An aromatic phenylalanine, set in a strand between a glutamate and an arginine, stood out in the binding site on the bacterial putative septation protein SpoVG. All structures and binding effects described here were predicted by computation, and none was measured.

Target sequence: MQVTDVRLRRVETDGRMRAIASITLDEEFVVHDIRVIDGNNGLFVAMPSKRGVDGEFRDIAHPINSDTRAKIQDVVLEEYNRVGEEEVSEVTEEETESDSVSAE

Starting minibinder: NRQERRERLRRLAEEIKAQTDPDFMEEEDEGYIFYFNEGYKKLFLYRRNGKIVIKIIDDDEPYVFEFPDQ

Co-folded model of the target and the binder:
Amino acid sequence: MQVTDVRLRRVETDGRMRAIASITLDEEFVVHDIRVIDGNNGLFVAMPSKRGVDGEFRDIAHPINSDTRAKIQDVVLEEYNRVGEEEVSEVTEEETESDSVSAE
Amino acid sequence: NRQERRERLRRLAEEIKAQTDPDFMEEEDEGYIFYFNEGYKKLFLYRRNGKIVIKIIDDDEPYVFEFPDQ
């Protein structure tokens, strides 16, 4: 299974959520509301969760193996960084190091 | 009362945050979501059917713990 498209928009909020993304799998299936979060140990990708009408919290969609999960995180974070380069236009503003050094 | 129950859940969330040091914690849908291991593992904290629920999920089966809502 391959991620064939990533659509991501950066969010300008006070919180730790940095972007919302959608991914297309094998040109056939789309998962929405994937989030890029600036956590205590760096940026990470969160799969969408929701509280159902029955009161239970569940993931709406999630990978079922670590190779797929890693693949999704890698492509989403690559797109996040790419979009940020377009916005910032390089290292001009004095501050790019913290984002680039936490690329794990 | 409702405000006291909400505050008790919030304090429990803060205690869990302090004890587990998650990558991130957020409040959503009248519950809390904790993210661990770069998002590979989540913990949900919420009320359901008069109980406090802690649900922990990753790639495997979820672990569910229920507590009386004292």

That phenylalanine was the target's Phe57, and the binder's Asp29, Ile33, Phe44 and Tyr46 gathered around it. The binder's Phe24 and Tyr35 covered another hydrophobic patch, formed by the target's Ile37 and its own Phe44. Each variant was made from, and compared with, the best design so far, called the template.

## Variant 1: position 38

Editing the binder's Glu38 to Val was predicted to be severely damaging. This loop glutamate had only grazed the target's Phe44, Val45 and Gln73, yet with valine no reliable complex emerged. Such light contacts did not explain the loss, although a β-branched side chain may have suited the loop poorly.

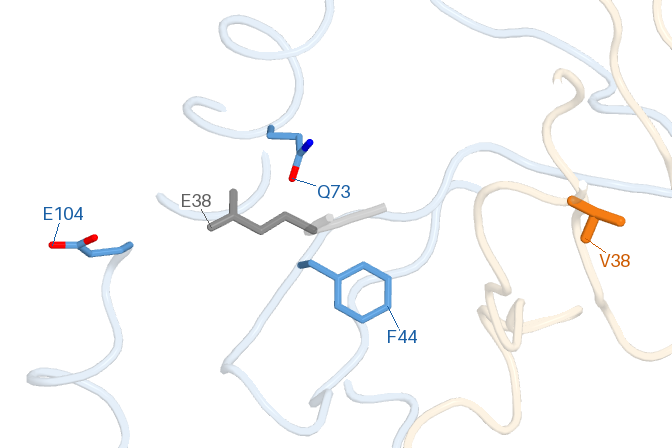
Glu38 to Val, overlaid on the template's pose, with the old side chain gray, the new one orange and target residues, including Phe44 and Gln73, blue. These views use one predicted model apiece and draw its polar contacts as dashes; only those that persist from model to model count as bonds in the text.

## Variant 2: positions 24, 39 and 60

With Phe24 to Glu, Gly39 to Lys and Asp60 to Phe, the binder scored far below the template. Phe24, on the first strand, had rested against the target's Arg16, Ile37 and Phe44. In the binder's loops, Gly39 had only brushed the target and Asp60 had no lasting partner. The variant could not be placed with confidence, and this result alone did not separate the edits.

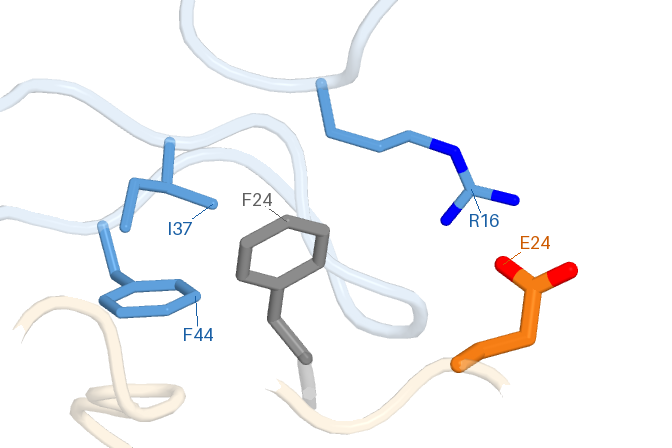
Phe24 to Glu, overlaid on the template's pose beside the target's Arg16, Ile37 and Phe44.

## Variant 3: positions 24, 40 and 59

Phe24 to Asp, Tyr40 to Asp and Asp59 to Asn made a much poorer predicted binder. Besides the ring at position 24, the edits removed a third-strand tyrosine that had lain against the target's Arg69 and a loop charge that had paired with that arginine. No dependable binding mode remained, and any of these losses could have contributed.

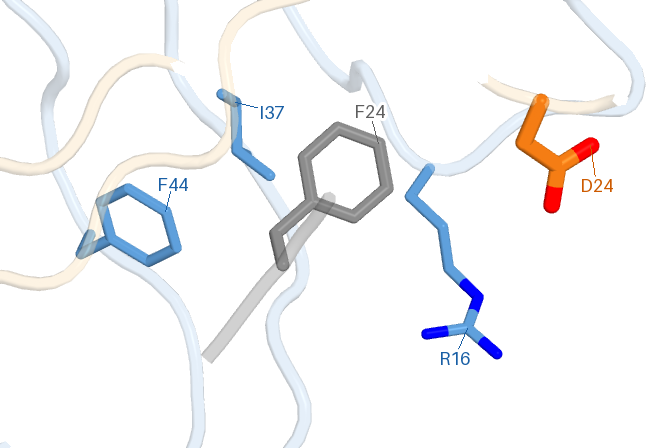
Phe24 to Asp, superimposed on the template's pose near the target's Arg16, Ile37 and Phe44.

## Variant 4: position 24

The predicted effect of Phe24 to Glu alone was strongly negative. No convincing complex formed, so this edit was enough to reproduce the outcome of variant 2. The starting design, still the template, probably relied on the ring's packing against the target's Arg16, Ile37 and Phe44.

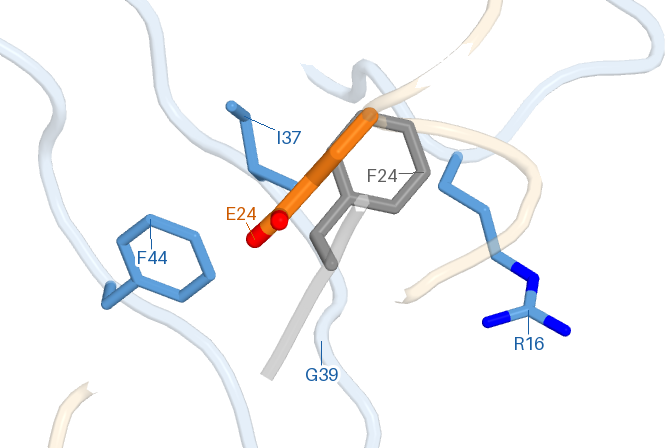
Phe24 to Glu, laid over the template's pose with the target's Arg16, Ile37, Gly39 and Phe44.

## Variant 5: positions 26, 30 and 60

Together, Glu26 to Val, Glu30 to Gly and Asp60 to Phe were predicted to boost binding, and this variant became the template. The previously idle loop position 60 now lay along the target's Pro63, Ile64, Asn65 and Ser66. Meanwhile, position 26 gave up its salt bridge to the target's Arg35, and position 30 its backbone hydrogen bond to Arg51. The binder's Lys42 and Asp59 also lost polar links to the target's Met47 and Arg69, respectively. The new aromatic packing plausibly outweighed these losses, though no edit was tested alone.

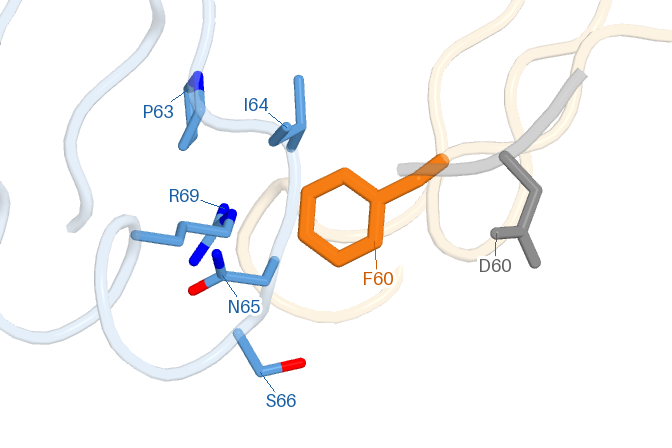
Asp60 to Phe beside the target's Pro63, Ile64, Asn65, Ser66 and Arg69.

## Variant 6: positions 22, 28 and 55

The variant carrying Pro22 to Ile, Glu28 to Arg and Lys55 to Arg scored far below the template. Pro22 had bonded through its backbone to the target's Asn40, while Glu28 and Lys55 had formed salt bridges with the target's Arg35 and Glu56, respectively. Reversing the charge opposite Arg35 was a likely liability, but there was no trustworthy structure in which to check it.

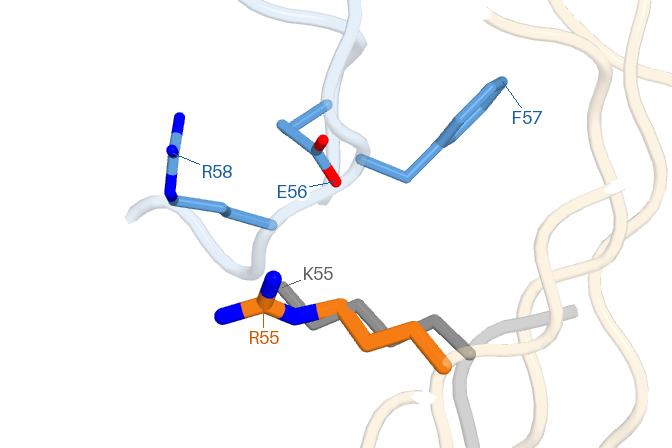
Lys55 to Arg with the target's Glu56, Phe57 and Arg58.

## Variant 7: positions 23, 42 and 44

Asp23 to Tyr, Lys42 to Arg and Phe44 to Ile were predicted to diminish binding sharply. Asp23 had hydrogen-bonded to the backbone of the target's Asn40. On the binder's third strand, Lys42 had engaged the target's Ser49 and Asp59, and Phe44 had pressed against the target's Ser49, Phe57 and Arg58. Reshaping these side chains may have spoiled a close fit, although the new arrangement was too uncertain to interpret.

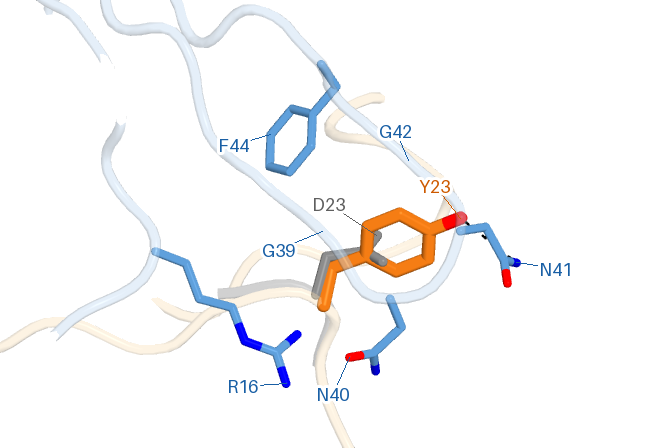
Asp23 to Tyr near the target's Arg16, Asn40, Asn41 and Phe44.

## Variant 8: positions 23, 29 and 48

Combining Asp23 to Tyr with Asp29 to Glu and Arg48 to Asn gave a poorer predicted binder. Tyr23 leaned on the target's Asn41 and Phe44 but lacked the earlier hydrogen bonds to Arg16 and Asn40. Glu29 preserved the aspartate's contacts, whereas Asn48 hydrogen-bonded to the target's Glu56 in place of packing against it. The binder's Phe60 also slipped off the target's Ser66. The cost may have come from the lost bonds at position 23 or the lost charge at 48.

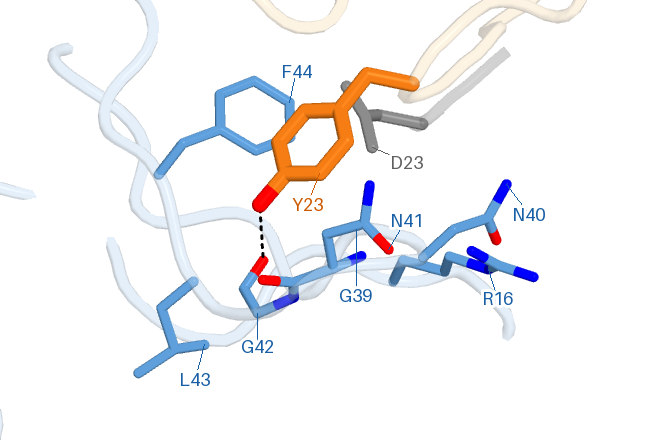
Asp23 to Tyr with the target's Arg16 and the stretch from Gly39 to Phe44.

## Variant 9: position 24

On the current template, Phe24 to Glu was predicted to be advantageous, and it was carried forward. The glutamate kept the packing against the target's Arg16 and Ile37, added Gly15, and hydrogen-bonded to the backbone of Arg16 and Met17. Backbone amides in a loop are good partners for a carboxylate. Elsewhere, the binder's Tyr35 gained a hydrogen bond to the target's Arg35, and Glu38 settled against the target's Phe44.

The same edit had been very damaging in variant 4, and only the edits of variant 5 separated the two backgrounds. Perhaps Phe60 supplied enough anchoring for position 24 to trade hydrophobic contact for hydrogen bonds.

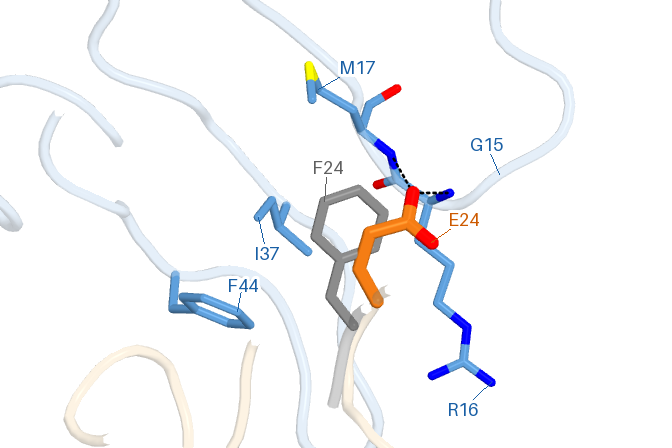
Phe24 to Glu among the target's Gly15, Arg16, Met17, Ile37 and Phe44.

## Variant 10: positions 47, 61 and 62

Arg47 to Gln, Glu61 to Lys and Pro62 to Thr had a positive predicted effect, and all entered the template. Position 47 kept its backbone hydrogen bond to the target's Arg51, while positions 61 and 62, on the fifth strand, made no persistent target contact before or after. The binder's Tyr46 gained a hydrogen bond to the target's Glu56, but its Ile33 and Lys42 lost some packing. These shifts did not clearly explain the gain.

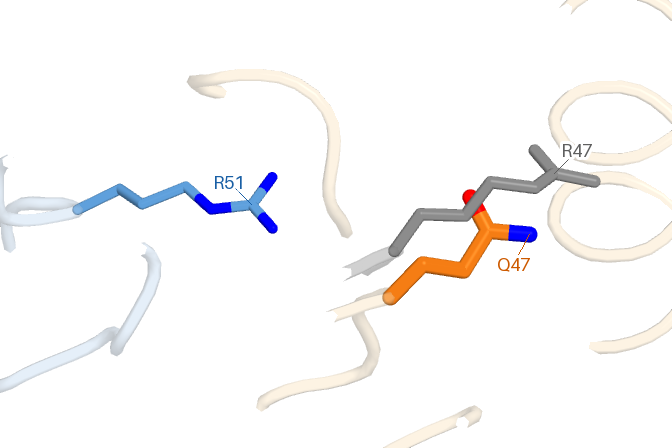
Arg47 to Gln next to the target's Arg51.

## Variant 11: positions 22, 24 and 46

Pro22 to Leu, Glu24 to Gln and Tyr46 to His were predicted to be highly damaging. Pro22 had made only glancing contact, but Glu24 had bonded to the target's backbone and Tyr46 had nestled against the target's Arg51, Glu56 and Phe57. No credible complex was found. A neutral amide at 24 or a smaller ring at 46 could have weakened those interactions.

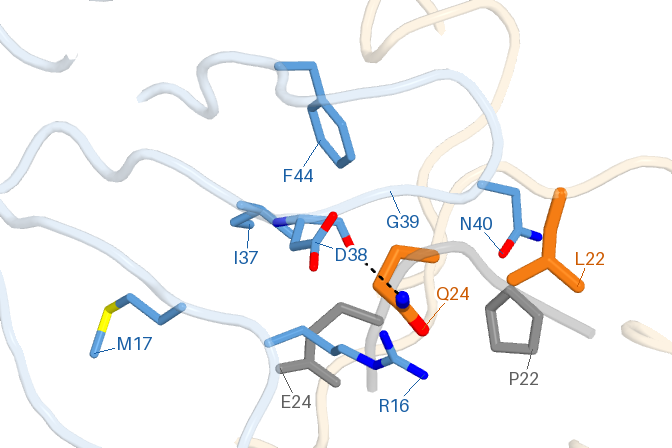
Glu24 to Gln and Pro22 to Leu near the target's Arg16, Met17, Ile37 and Asn40.

## Variant 12: position 28

Shortening Glu28 to Asp was predicted to diminish binding. This first-strand residue kept its salt bridge to the target's Arg35 and even escaped the like charge of the target's Asp33, but the binder's Tyr35 lost its hydrogen bond to Arg35. The longer glutamate may have held that arginine where the tyrosine could also reach it.

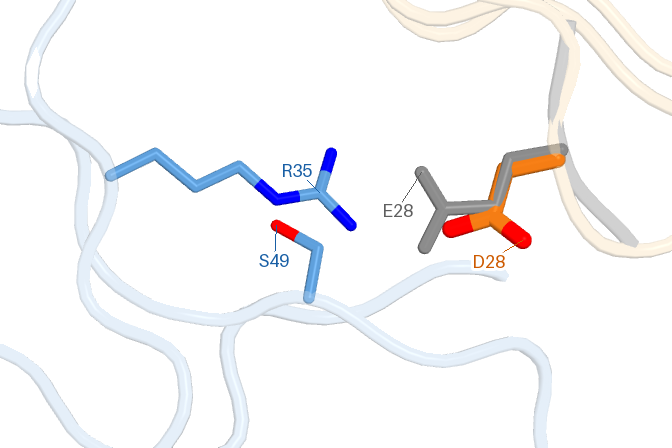
Glu28 to Asp with the target's Arg35 and Ser49.

## Variant 13: positions 24, 33 and 38

After Glu24 to Arg, Ile33 to Leu and Glu38 to Asp, the design scored far below the template. Arg24 still lay against the target's Arg16 and Ile37, but it lost the hydrogen bonds to the target's backbone and brought positive charge close to Arg16. Leu33 only skimmed the target, and Asp38 exchanged packing against the target's Asn41 and Phe44 for a hydrogen bond to Asn41. The binder's Asp29, Tyr35 and Lys42 also lost hydrogen bonds. Repulsion at position 24 was a plausible contributor, though it was not isolated.

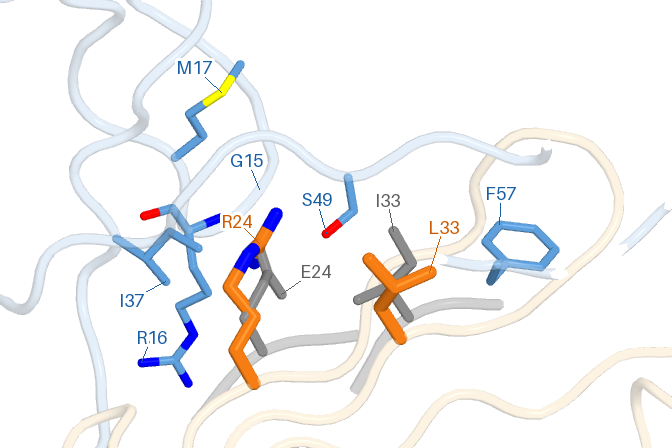
Glu24 to Arg and Ile33 to Leu with the target's Arg16, Ile37, Ser49 and Phe57.

## Variant 14: positions 40, 42 and 46

The predicted effect of Tyr40 to Glu, Lys42 to Gln and Tyr46 to Ile was strongly negative. These edits stripped the third strand of the rings that had met the target's Arg69 and Phe57, and of the charge that had paired with the target's Asp59. The binder then had no well-defined placement, suggesting that these side chains mattered as a group.

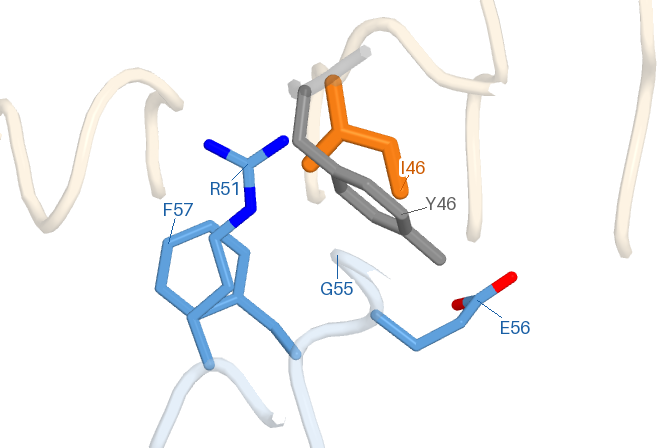
Tyr46 to Ile beside the target's Arg51, Gly55, Glu56 and Phe57.

## Variant 15: positions 26, 38 and 47

Val26 to Ala, Glu38 to Leu and Gln47 to Met produced a far poorer predicted binder. Val26 had scarcely met the target and Gln47 had bonded through its backbone, whereas Glu38 had rested on the target's Asn41 and Phe44. As in variant 1, a hydrophobic residue at 38 coincided with an unreliable complex, hinting that this loop preferred glutamate, although the other edits may have shared the blame.

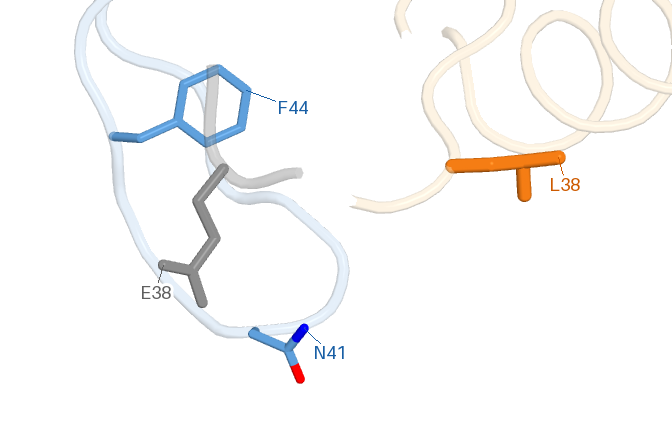
Glu38 to Leu, overlaid on the template's pose by the target's Asn41 and Phe44.

## Variant 16: position 48

Arg48 to Lys was predicted to be tolerated, scoring about level with the template, which kept its arginine. Lysine retained the salt bridge to the target's Glu56 and the hydrogen bond to the backbone of Asp54. Either long, positive side chain apparently suited this acidic stretch.

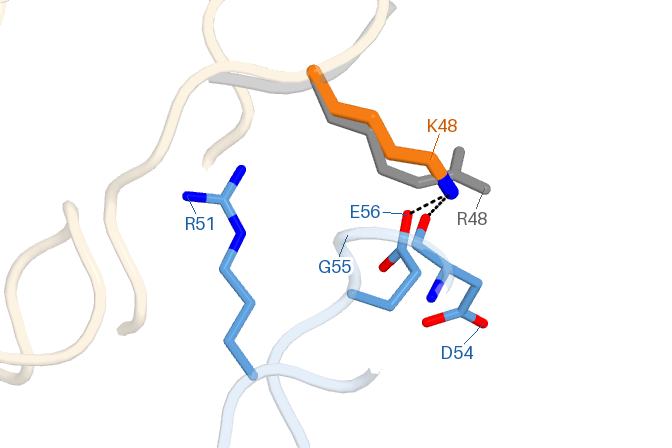
Arg48 to Lys near the target's Arg51, Asp54, Gly55 and Glu56.

## Variant 17: position 21

The predicted effect of Asp21 to Asn was neutral, and the edit was not kept. This loop residue hydrogen-bonded to the target's Asn40 through its own backbone in both designs, which probably made its charge unimportant.

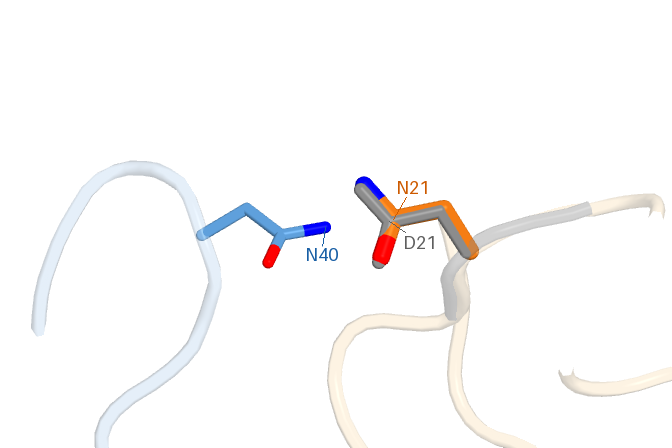
Asp21 to Asn alongside the target's Asn40.

## The final design and what the target wanted

The best design was variant 10, a far better predicted binder than the start. It carried Phe24 to Glu, Glu26 to Val, Glu30 to Gly, Arg47 to Gln, Asp60 to Phe, Glu61 to Lys and Pro62 to Thr.

Final sequence: NRQERRERLRRLAEEIKAQTDPDEMVEEDGGYIFYFNEGYKKLFLYQRNGKIVIKIIDDFKTYVFEFPDQ

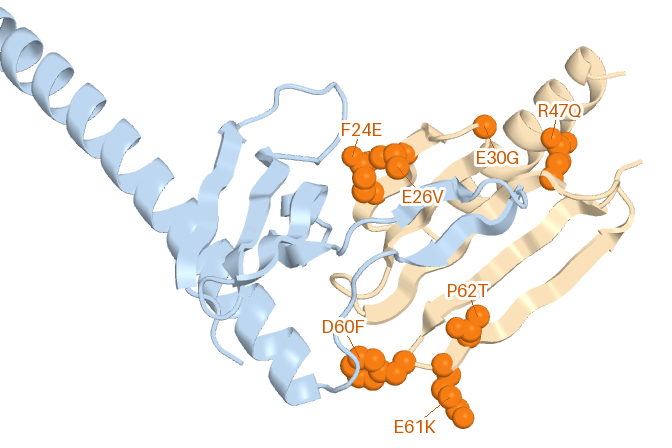
The whole final complex, with the target pale blue, the binder pale orange and side chains that differ from the start as orange spheres.

The predictions favored aromatic side chains spread across the site: binder positions 44 and 46 against the target's Phe57, position 35 over Ile37 and Phe44, position 40 on Arg69, and position 60 along Pro63 to Ser66. That picture rested on contacts and combined edits, since none of these rings was tested alone.

Around the rings, the predictions favored complementary charges: lysine at 42 for the target's Asp59, arginine or lysine at 48 for Glu56, and glutamate over aspartate at 28 for Arg35. At 24 they favored a glutamate bonding to the backbone of the target's Arg16 and Met17, but only once the edits at 26, 30 and 60 were present.

They disfavored hydrophobic replacements for the binder's Glu38, as well as combinations that put positive charge at 24 or 28, opposite target arginines, or that shrank the aromatic side chains of the third strand.